# Nanobody design against a RelE/ParE family toxin

The target was a type II toxin-antitoxin system toxin of the RelE/ParE family, from the Bacteroidota/Chlorobiota group.

Target sequence: MDESKSLVVEYTSKSLNNALEISSYLRNRFSQKEVDTFYQALSEFEKIINHYPKLYKESKRLKIRRAVLSKVLSVYYRITKNKIVIIAILDNRWDESNKIQK

Starting nanobody: DVQLVESGGGLVQPGGSLRLSCAASGRTVSDYTMGWFRQAPGKAREFVVAIRIDGRTNDAVSLEGRFTISRDNAKNTVYLQINSLRPEDTAVYYCASIRLNIAVTEGLEELMQYWGQGTLVTVSS

The two are predicted to dock like this:
């Protein structure tokens, strides 16, 4: 029997746009250090999840898994036949900045 | 953090071939999606070709397959092979990287974290 291979990690257009907006927000509001930490967290997630795709529980309704990477950072993903698809990325600081002007 | 230095640019004749190098230091090139971009005089910088962390490659369709990226992990270097050189290939060529396994080519320039200084290729008759 063939050994299971690691799954390929892919990003949707939405999650890539999330990454661009988050990194721009962090660079402008904080510093390059926060941007580097953000990308490092995603890189570490990619390495772990392609070996352990079911590490995080799947929602009953949507077949989406939420990976909580830190106090501020979550990644939403789903598993397809041969791929791990990252569908959204949420940073709480960025998200709060988008919600209210008042 | 990765530092990128391009080399191998110069003056070449149309129809010739050239190989550019992008030497990396600080971190291993296989941890990054690596891309080549170019900027002709008076034009916007454009995507040429990329190699993902997983080793898959994507090239700009408009360049008709004349540009090939390769990676040598032992030398921590990425190469751009340019064949059938044309005068319109005259440009500054840049190497760039991002620490994610990125499949798309549209918008890839905006995603890149680290950039080299560029190397000039001039194709003249």
């Amino acid at each position: 029997m063939d050994e299971s291979k690691s799954l390929v990690v892919e990003y949707t257009s939405k999650s890539l746009n999330n990454a661009l907006e988050i990194s721009s927000y962090l660079r402008n509001r904080f510093s390059q250090k926060e941007v580097d930490t953000f990308y490092q967290a995603l890189s570490e997630f990619e390495k772990i999840i392609n070996h352990y795709p079911k590490l995080y529980k799947e929602s009953k309704r949507l077949k989406i898994r939420r990976a909580v990477l830190s106090k501020v950072l979550s990644v939403y993903y789903r598993i397809t036949k041969n791929k791990i698809v990252i569908i959204a990325i949420l940073d709480n600081r960025w998200d709060e900045s988008n919600k209210i002007q008042k | 953090d990765v530092q990128l230095v391009e080399s191998g640019g110069g003056l070449v004749q149309p129809g010739g071939s050239l190989r550019l190098s992008c030497a990396a230091s600080g971190r291993t090139v296989s941890d990054y999606t690596m891309g080549w971009f170019r900027q002709a005089p008076g034009k916007a910088r454009e995507f040429v070709v990329a190699i993902r962390i997983d080793g898959r490659t994507n090239d700009a369709v408009s360049l008709e397959g004349r540009f090939t990226i390769s990676r040598d992990n032992a030398k921590n270097t990425v190469y751009l092979q340019i064949n059938s050189l044309r005068p319109e290939d005259t440009a500054v060529y840049y190497c760039a990287s991002i620490r994610l396994n990125i499949a798309v080519t549209e918008g890839l320039e905006e995603l890149m974290q680290y950039w080299g200084q560029g190397t000039l290729v001039t194709v003249s008759s």

The site combined a strand (target V8 to Y11) with helical surfaces spanning L16 to R27 and Q32 to E46. The nanobody met it mainly through CDR3. Numbering is sequential along each chain, without an antibody scheme. All structures and outcomes were computed, and none was tested experimentally.

## 1. N101K

Binder N101, in CDR3, hydrogen-bonded to the backbone of target V9 and, through its own backbone, to target E46. The mutant looked like a far worse binder than the parent sequence in the prediction. No reliable pose emerged, perhaps because lysine was too long for this spot beside the strand.

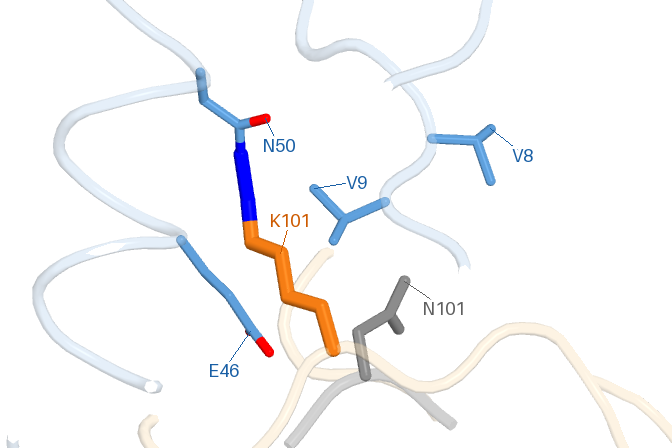
N101K near target V9 and E46, with the old side chain gray, the new one orange and target residues blue. The close-ups each come from a single predicted structure, whose polar contacts are dashed; the text counts only contacts that most of the models share.

## 2. R52V and L111E

Binder R52 (CDR2) grazed target V8 and E10, while L111 (CDR3) rested against target L16 and L20. Modelled with the target, the mutant seemed far weaker. Its placement was uncertain. A carboxylate would suit those leucines poorly, but neither swap was tested alone.

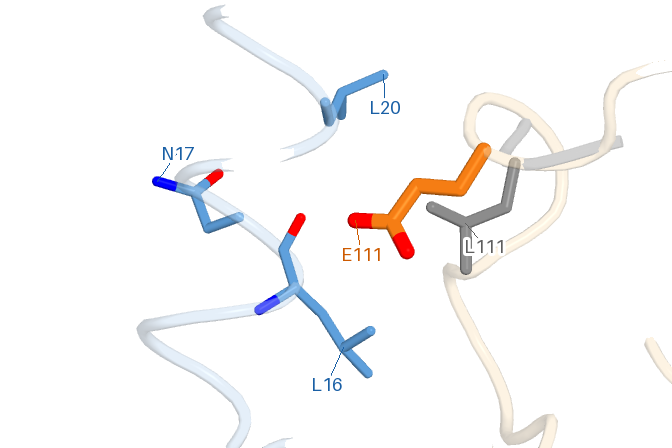
L111E beside target L16, N17 and L20.

## 3. I98K

Binder I98, in CDR3, lay against target Y39. Carrying lysine there, the binder was predicted to be far weaker than the parent sequence. It found no dependable pose, suggesting that the ring needed a nonpolar neighbor.

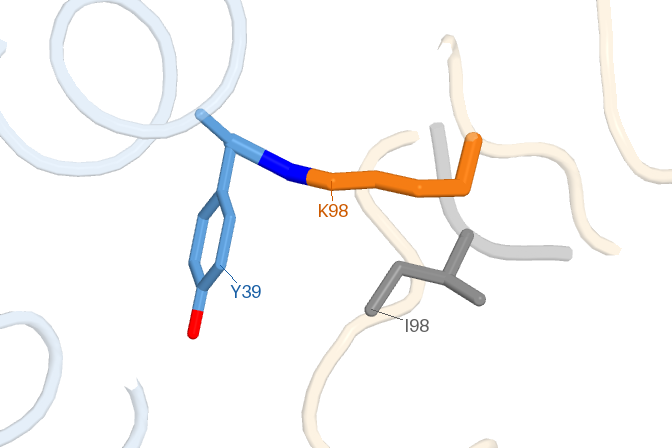
I98K beside target Y39.

## 4. I53P and R99N

Binder I53 (CDR2) brushed target E46, and R99 (CDR3) leaned on target S43. The mutant looked like a better binder in the model and became the parent sequence.

P53 made no lasting contact, while N99 touched target Y39 and S43 and formed a backbone hydrogen bond to S43. Binder D31 gained a salt bridge with target K47, L100 reached target S43, and D1 no longer sat near the like-charged target D36. The shorter residue at 99 may have let the loop settle closer, although the swaps could not be credited separately.

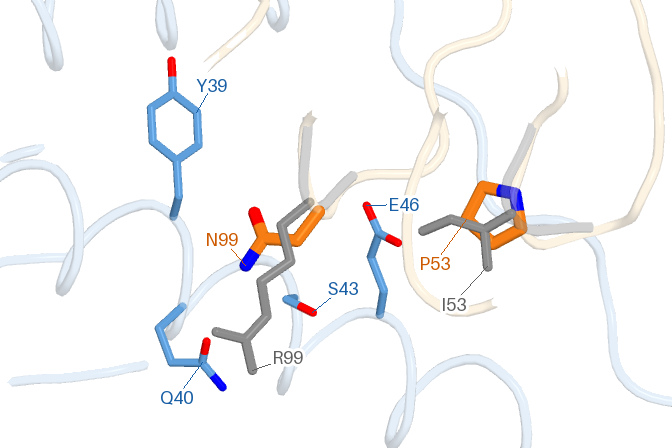
R99N and I53P, with target Y39, Q40, S43 and E46.

## 5. R27H and L100Y

Binder R27 (CDR1) hydrogen-bonded to target Q40, and L100 (CDR3) nestled among target Y11, Y39, L42, S43 and E46. The modelled mutant seemed a far weaker binder and had no trustworthy pose. Tyrosine may have overfilled the leucine's space, though losing the arginine could also have mattered.

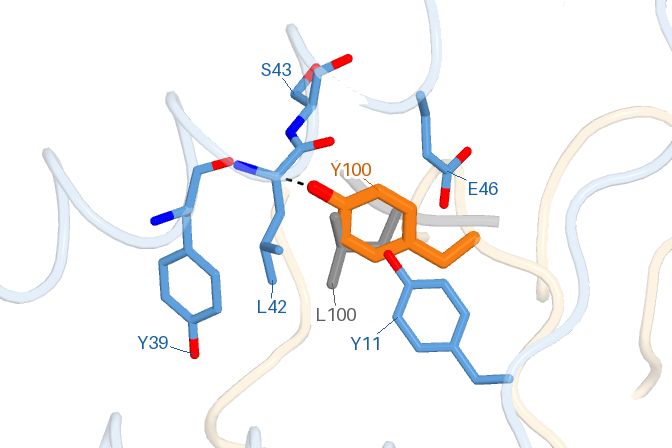
L100Y among target Y11, Y39, L42, S43 and E46.

## 6. N99D

Binder N99 touched target Y39 and S43, with a backbone hydrogen bond to the latter. With aspartate, predicted binding was far weaker, and the complex was poorly defined. Since the two side chains are similar in size, the likely cause was negative charge near target E46 or loss of the amide donor.

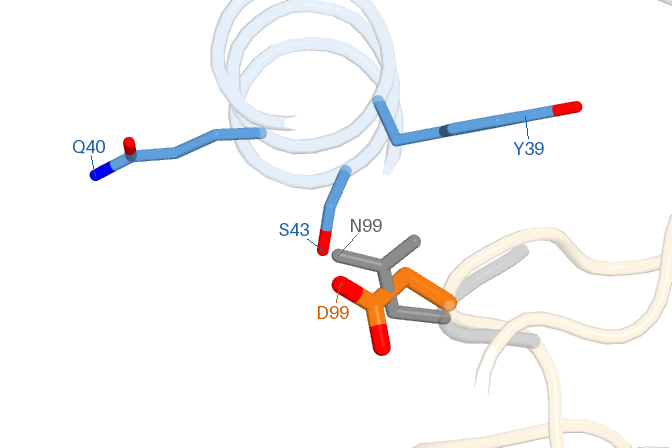
N99D near target Y39, Q40 and S43.

## 7. R56Y and N99Y

Binder R56 (CDR2) skimmed target V8, while N99 sat against target Y39 and S43. The mutant looked far worse than the parent sequence in the prediction. No convincing pose formed. A rigid ring at 99 may have crowded the helix, but the R56Y contribution remained unknown.

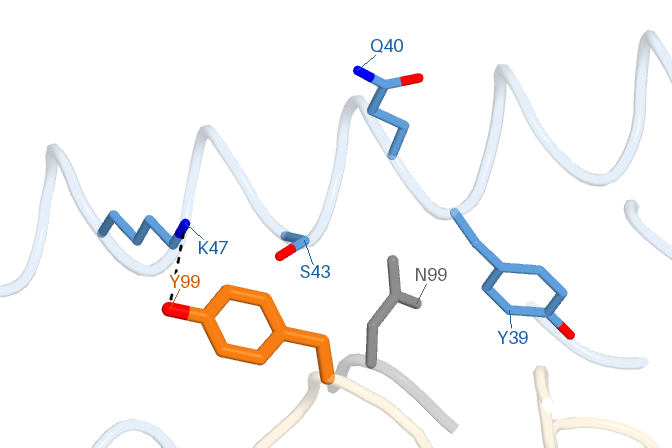
N99Y near target Y39, Q40, S43 and K47.

## 8. L100H

Binder L100 occupied the patch around target Y11, Y39 and L42. Modelled in complex, the histidine mutant seemed far weaker. It could not be placed reliably, suggesting that a flat, polar ring was a poor substitute for branched hydrocarbon.

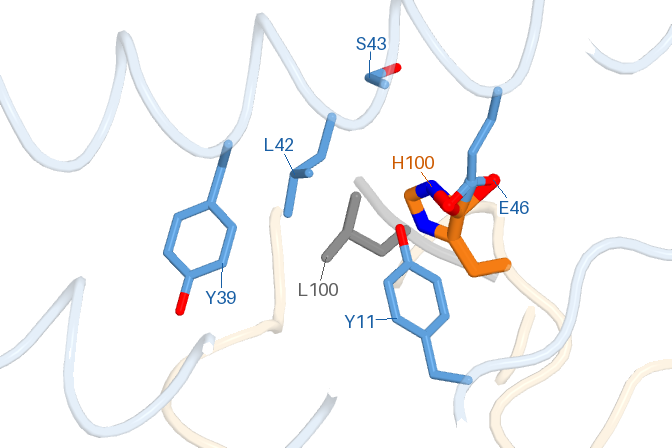
L100H among target Y11, Y39, L42, S43 and E46.

## 9. N99R and A103I

Binder N99 met target Y39 and S43, and A103 (CDR3) only grazed target E10. Carrying both swaps, the binder was predicted to be about as strong as the parent sequence, which was kept.

R99 hydrogen-bonded to target Q40 and touched S43, while I103 had no consistent partner. Binder L111 gained target A19 and Y39, but the D31 salt bridge disappeared, as did contacts from L100 to target E46 and V104 to target L16. Gains and losses may have cancelled.

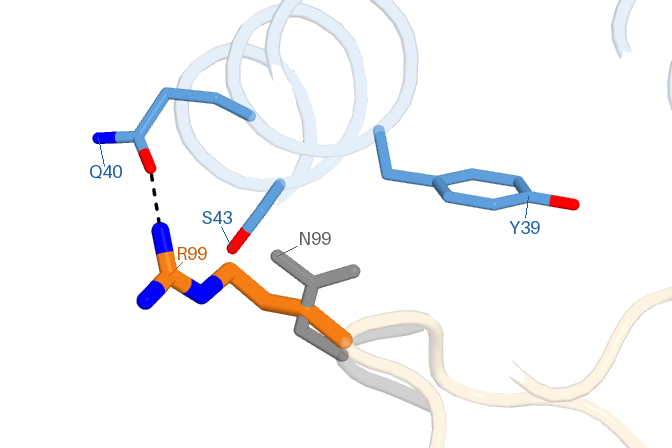
N99R near target Y39, Q40 and S43.

## 10. D31Y and L111F

Binder D31 (CDR1) formed a salt bridge with target K47, and L111 covered target L16 and L20. The mutant looked like a worse binder in the model. F111 kept both leucines and added target A19, but Y31 made no steady contact. The extra packing possibly failed to repay the lost charge pair.

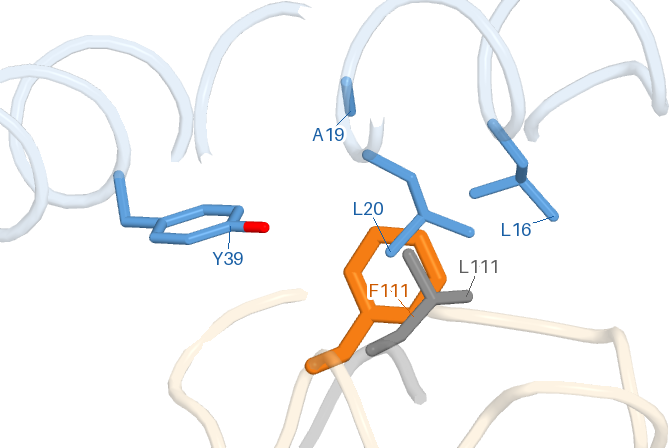
L111F against target L16, A19, L20 and Y39.

## 11. Y114K

Binder Y114, at the end of CDR3, had only glancing contact with target D36. The modelled mutant seemed a stronger binder and became the parent sequence. K114 had no persistent partner, and binder N99 lost its packing against target Y39. The contacts did not explain the gain, though longer-range attraction to target D36 was possible.

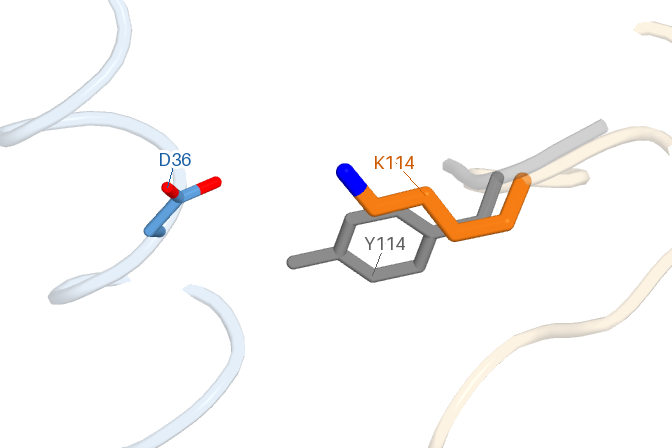
Y114K near target D36.

## 12. L100K and A103G

Binder L100 still filled the patch around target Y11, Y39 and L42, and A103 now rested on target E10. With both swaps, the binder was predicted to be far weaker and lacked a credible pose. Lysine probably suited the nonpolar patch badly, and glycine may have loosened the loop.

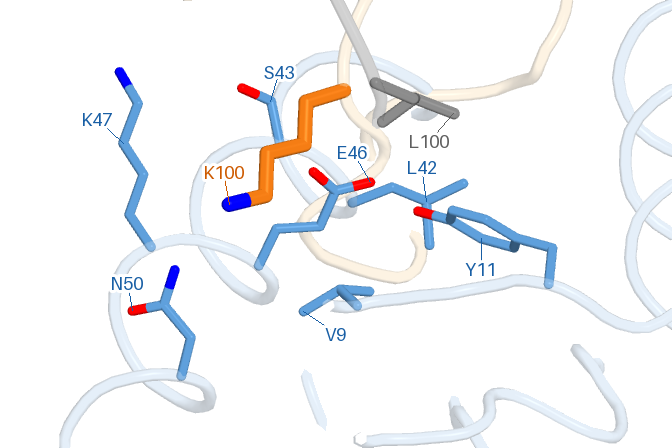
L100K laid onto the parent sequence's pose, near target Y11, L42, S43 and E46.

## 13. E106P

Binder E106, in CDR3, made no sustained target contact. The mutant looked like a better binder in the prediction and became the parent sequence.

P106 also stayed clear of the target, but its neighbors shifted. Binder I102 and L108 gained target L16, and L111 gained target A19. Binder L100 lost target Y11 and E46, and N101 lost its bond to target V9. Proline may have restrained the loop in a shape that better covered the helix.

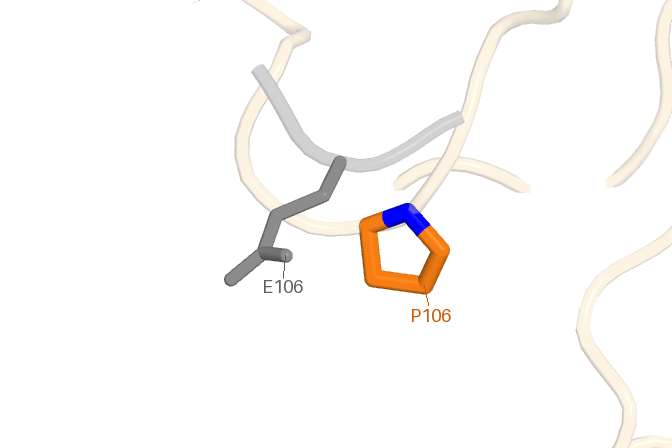
E106P, with the old binder laid onto the new pose and no target residue close enough to draw.

## 14. N99D and N101D

Binder N99 now hydrogen-bonded to target Q40 and, through its backbone, to S43, while N101 kept its backbone bond to target E46. The modelled mutant seemed far weaker, with no settled pose. Repulsion from target E46 was plausible, but N99D alone had earlier produced a similarly large drop.

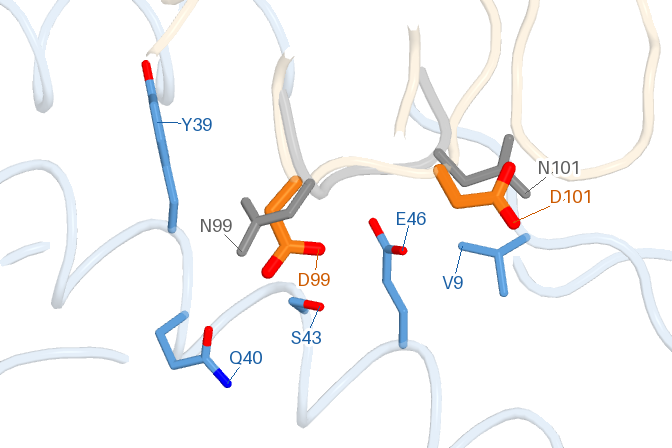
N99D and N101D laid onto the parent sequence's pose, near target V9, Q40, S43 and E46.

## 15. N99R and E110K

Binder N99 bonded to target Q40 and S43, and E110 (CDR3) lightly touched target L20, R27 and Y39. Carrying both swaps, the binder was predicted to be far weaker.

R99 still bonded to target Q40 and packed against Q40 and S43, but lacked the backbone bond. K110 grazed target L20 and R27. Because arginine at 99 had been tolerated earlier, repulsion between K110 and target R27 was a reasonable but unproven explanation.

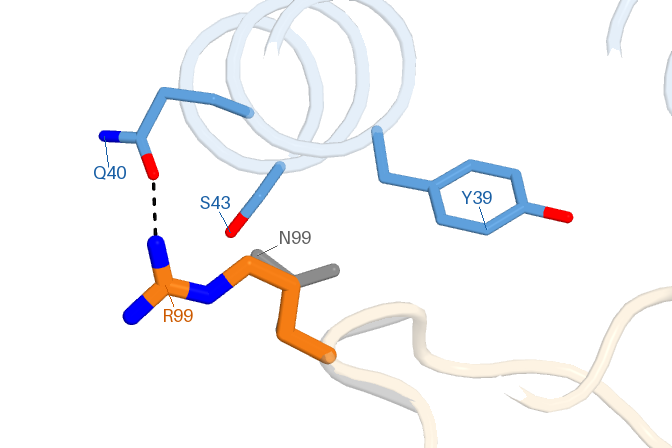
N99R near target Y39, Q40 and S43.

## 16. N99S

Binder N99 supplied hydrogen bonds to target Q40 and S43. The serine mutant looked like a worse binder in the model. S99 merely brushed target Y39, S43 and E46, and binder L108 lost target L16. Serine was probably too short to reach Q40.

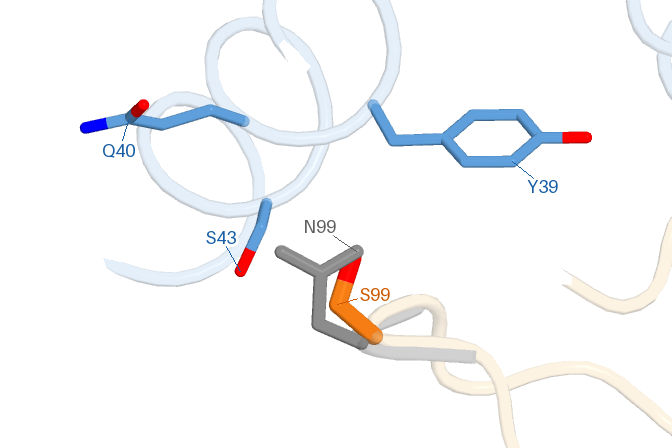
N99S near target Y39, Q40 and S43.

## 17. N101S

Binder N101 held target E46 through a backbone hydrogen bond. The modelled mutant seemed no different as a binder, and the parent sequence was kept. S101 preserved the bond, suggesting that another small, neutral side chain could serve here.

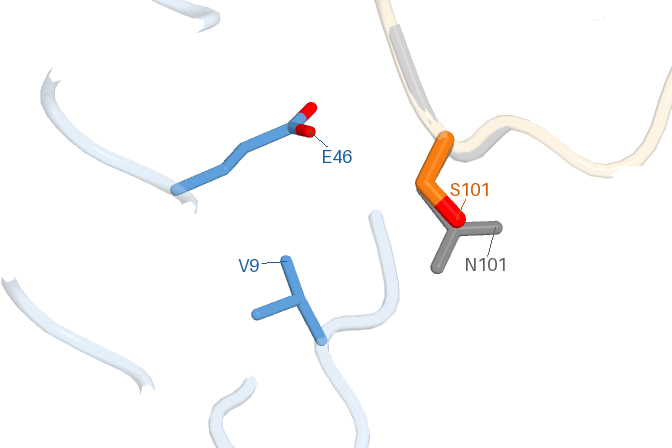
N101S near target V9 and E46.

## 18. G107P

Binder G107, in CDR3, just reached target L20. With proline there, predicted binding was far weaker. P107 made the same faint contact, so the contacts did not explain the loss. The loop may have needed backbone angles that glycine allows and proline forbids.

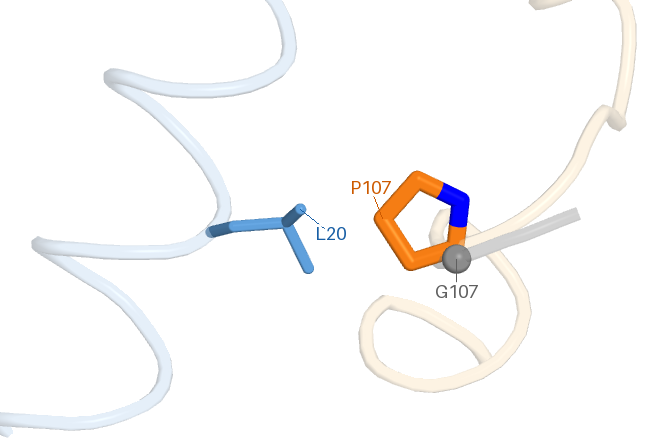
G107P near target L20.

## The final design and what the target wants

The best design came from mutant 13 and carried I53P, R99N, E106P and Y114K. It was predicted to bind far better than the starting nanobody, with a confidently modelled interface.

Final sequence: DVQLVESGGGLVQPGGSLRLSCAASGRTVSDYTMGWFRQAPGKAREFVVAIRPDGRTNDAVSLEGRFTISRDNAKNTVYLQINSLRPEDTAVYYCASINLNIAVTPGLEELMQKWGQGTLVTVSS

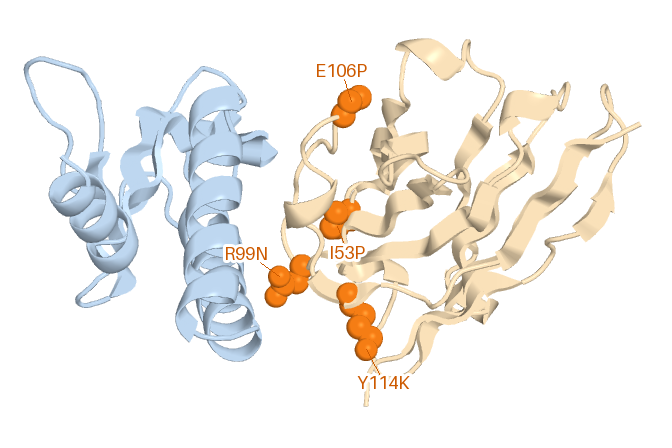
The final complex, with the target pale blue, the binder pale orange and changed side chains as orange spheres.

The predictions favored a nonpolar CDR3 surface: binder I98 on target Y39, L100 on target Y39 and L42, and I102, L108 and L111 across target Y11, L16, A19 and L20. Around it, they favored asparagine at binder 99 for target Q40 and S43, and a small, neutral residue at 101 beside target E46. Binder R52 and R56 formed salt bridges with target E10, and Q113 bonded to target D36, though none was tested alone.

Away from direct packing, the predictions favored proline at binder 106, glycine at 107 and lysine at 114. They disfavored lysine at 98 or 101, aspartate or serine at 99, histidine at 100 and proline at 107. Paired swaps also cautioned, less conclusively, against tyrosine at 99 or 100, lysine at 100 or 110, and glutamate at 111.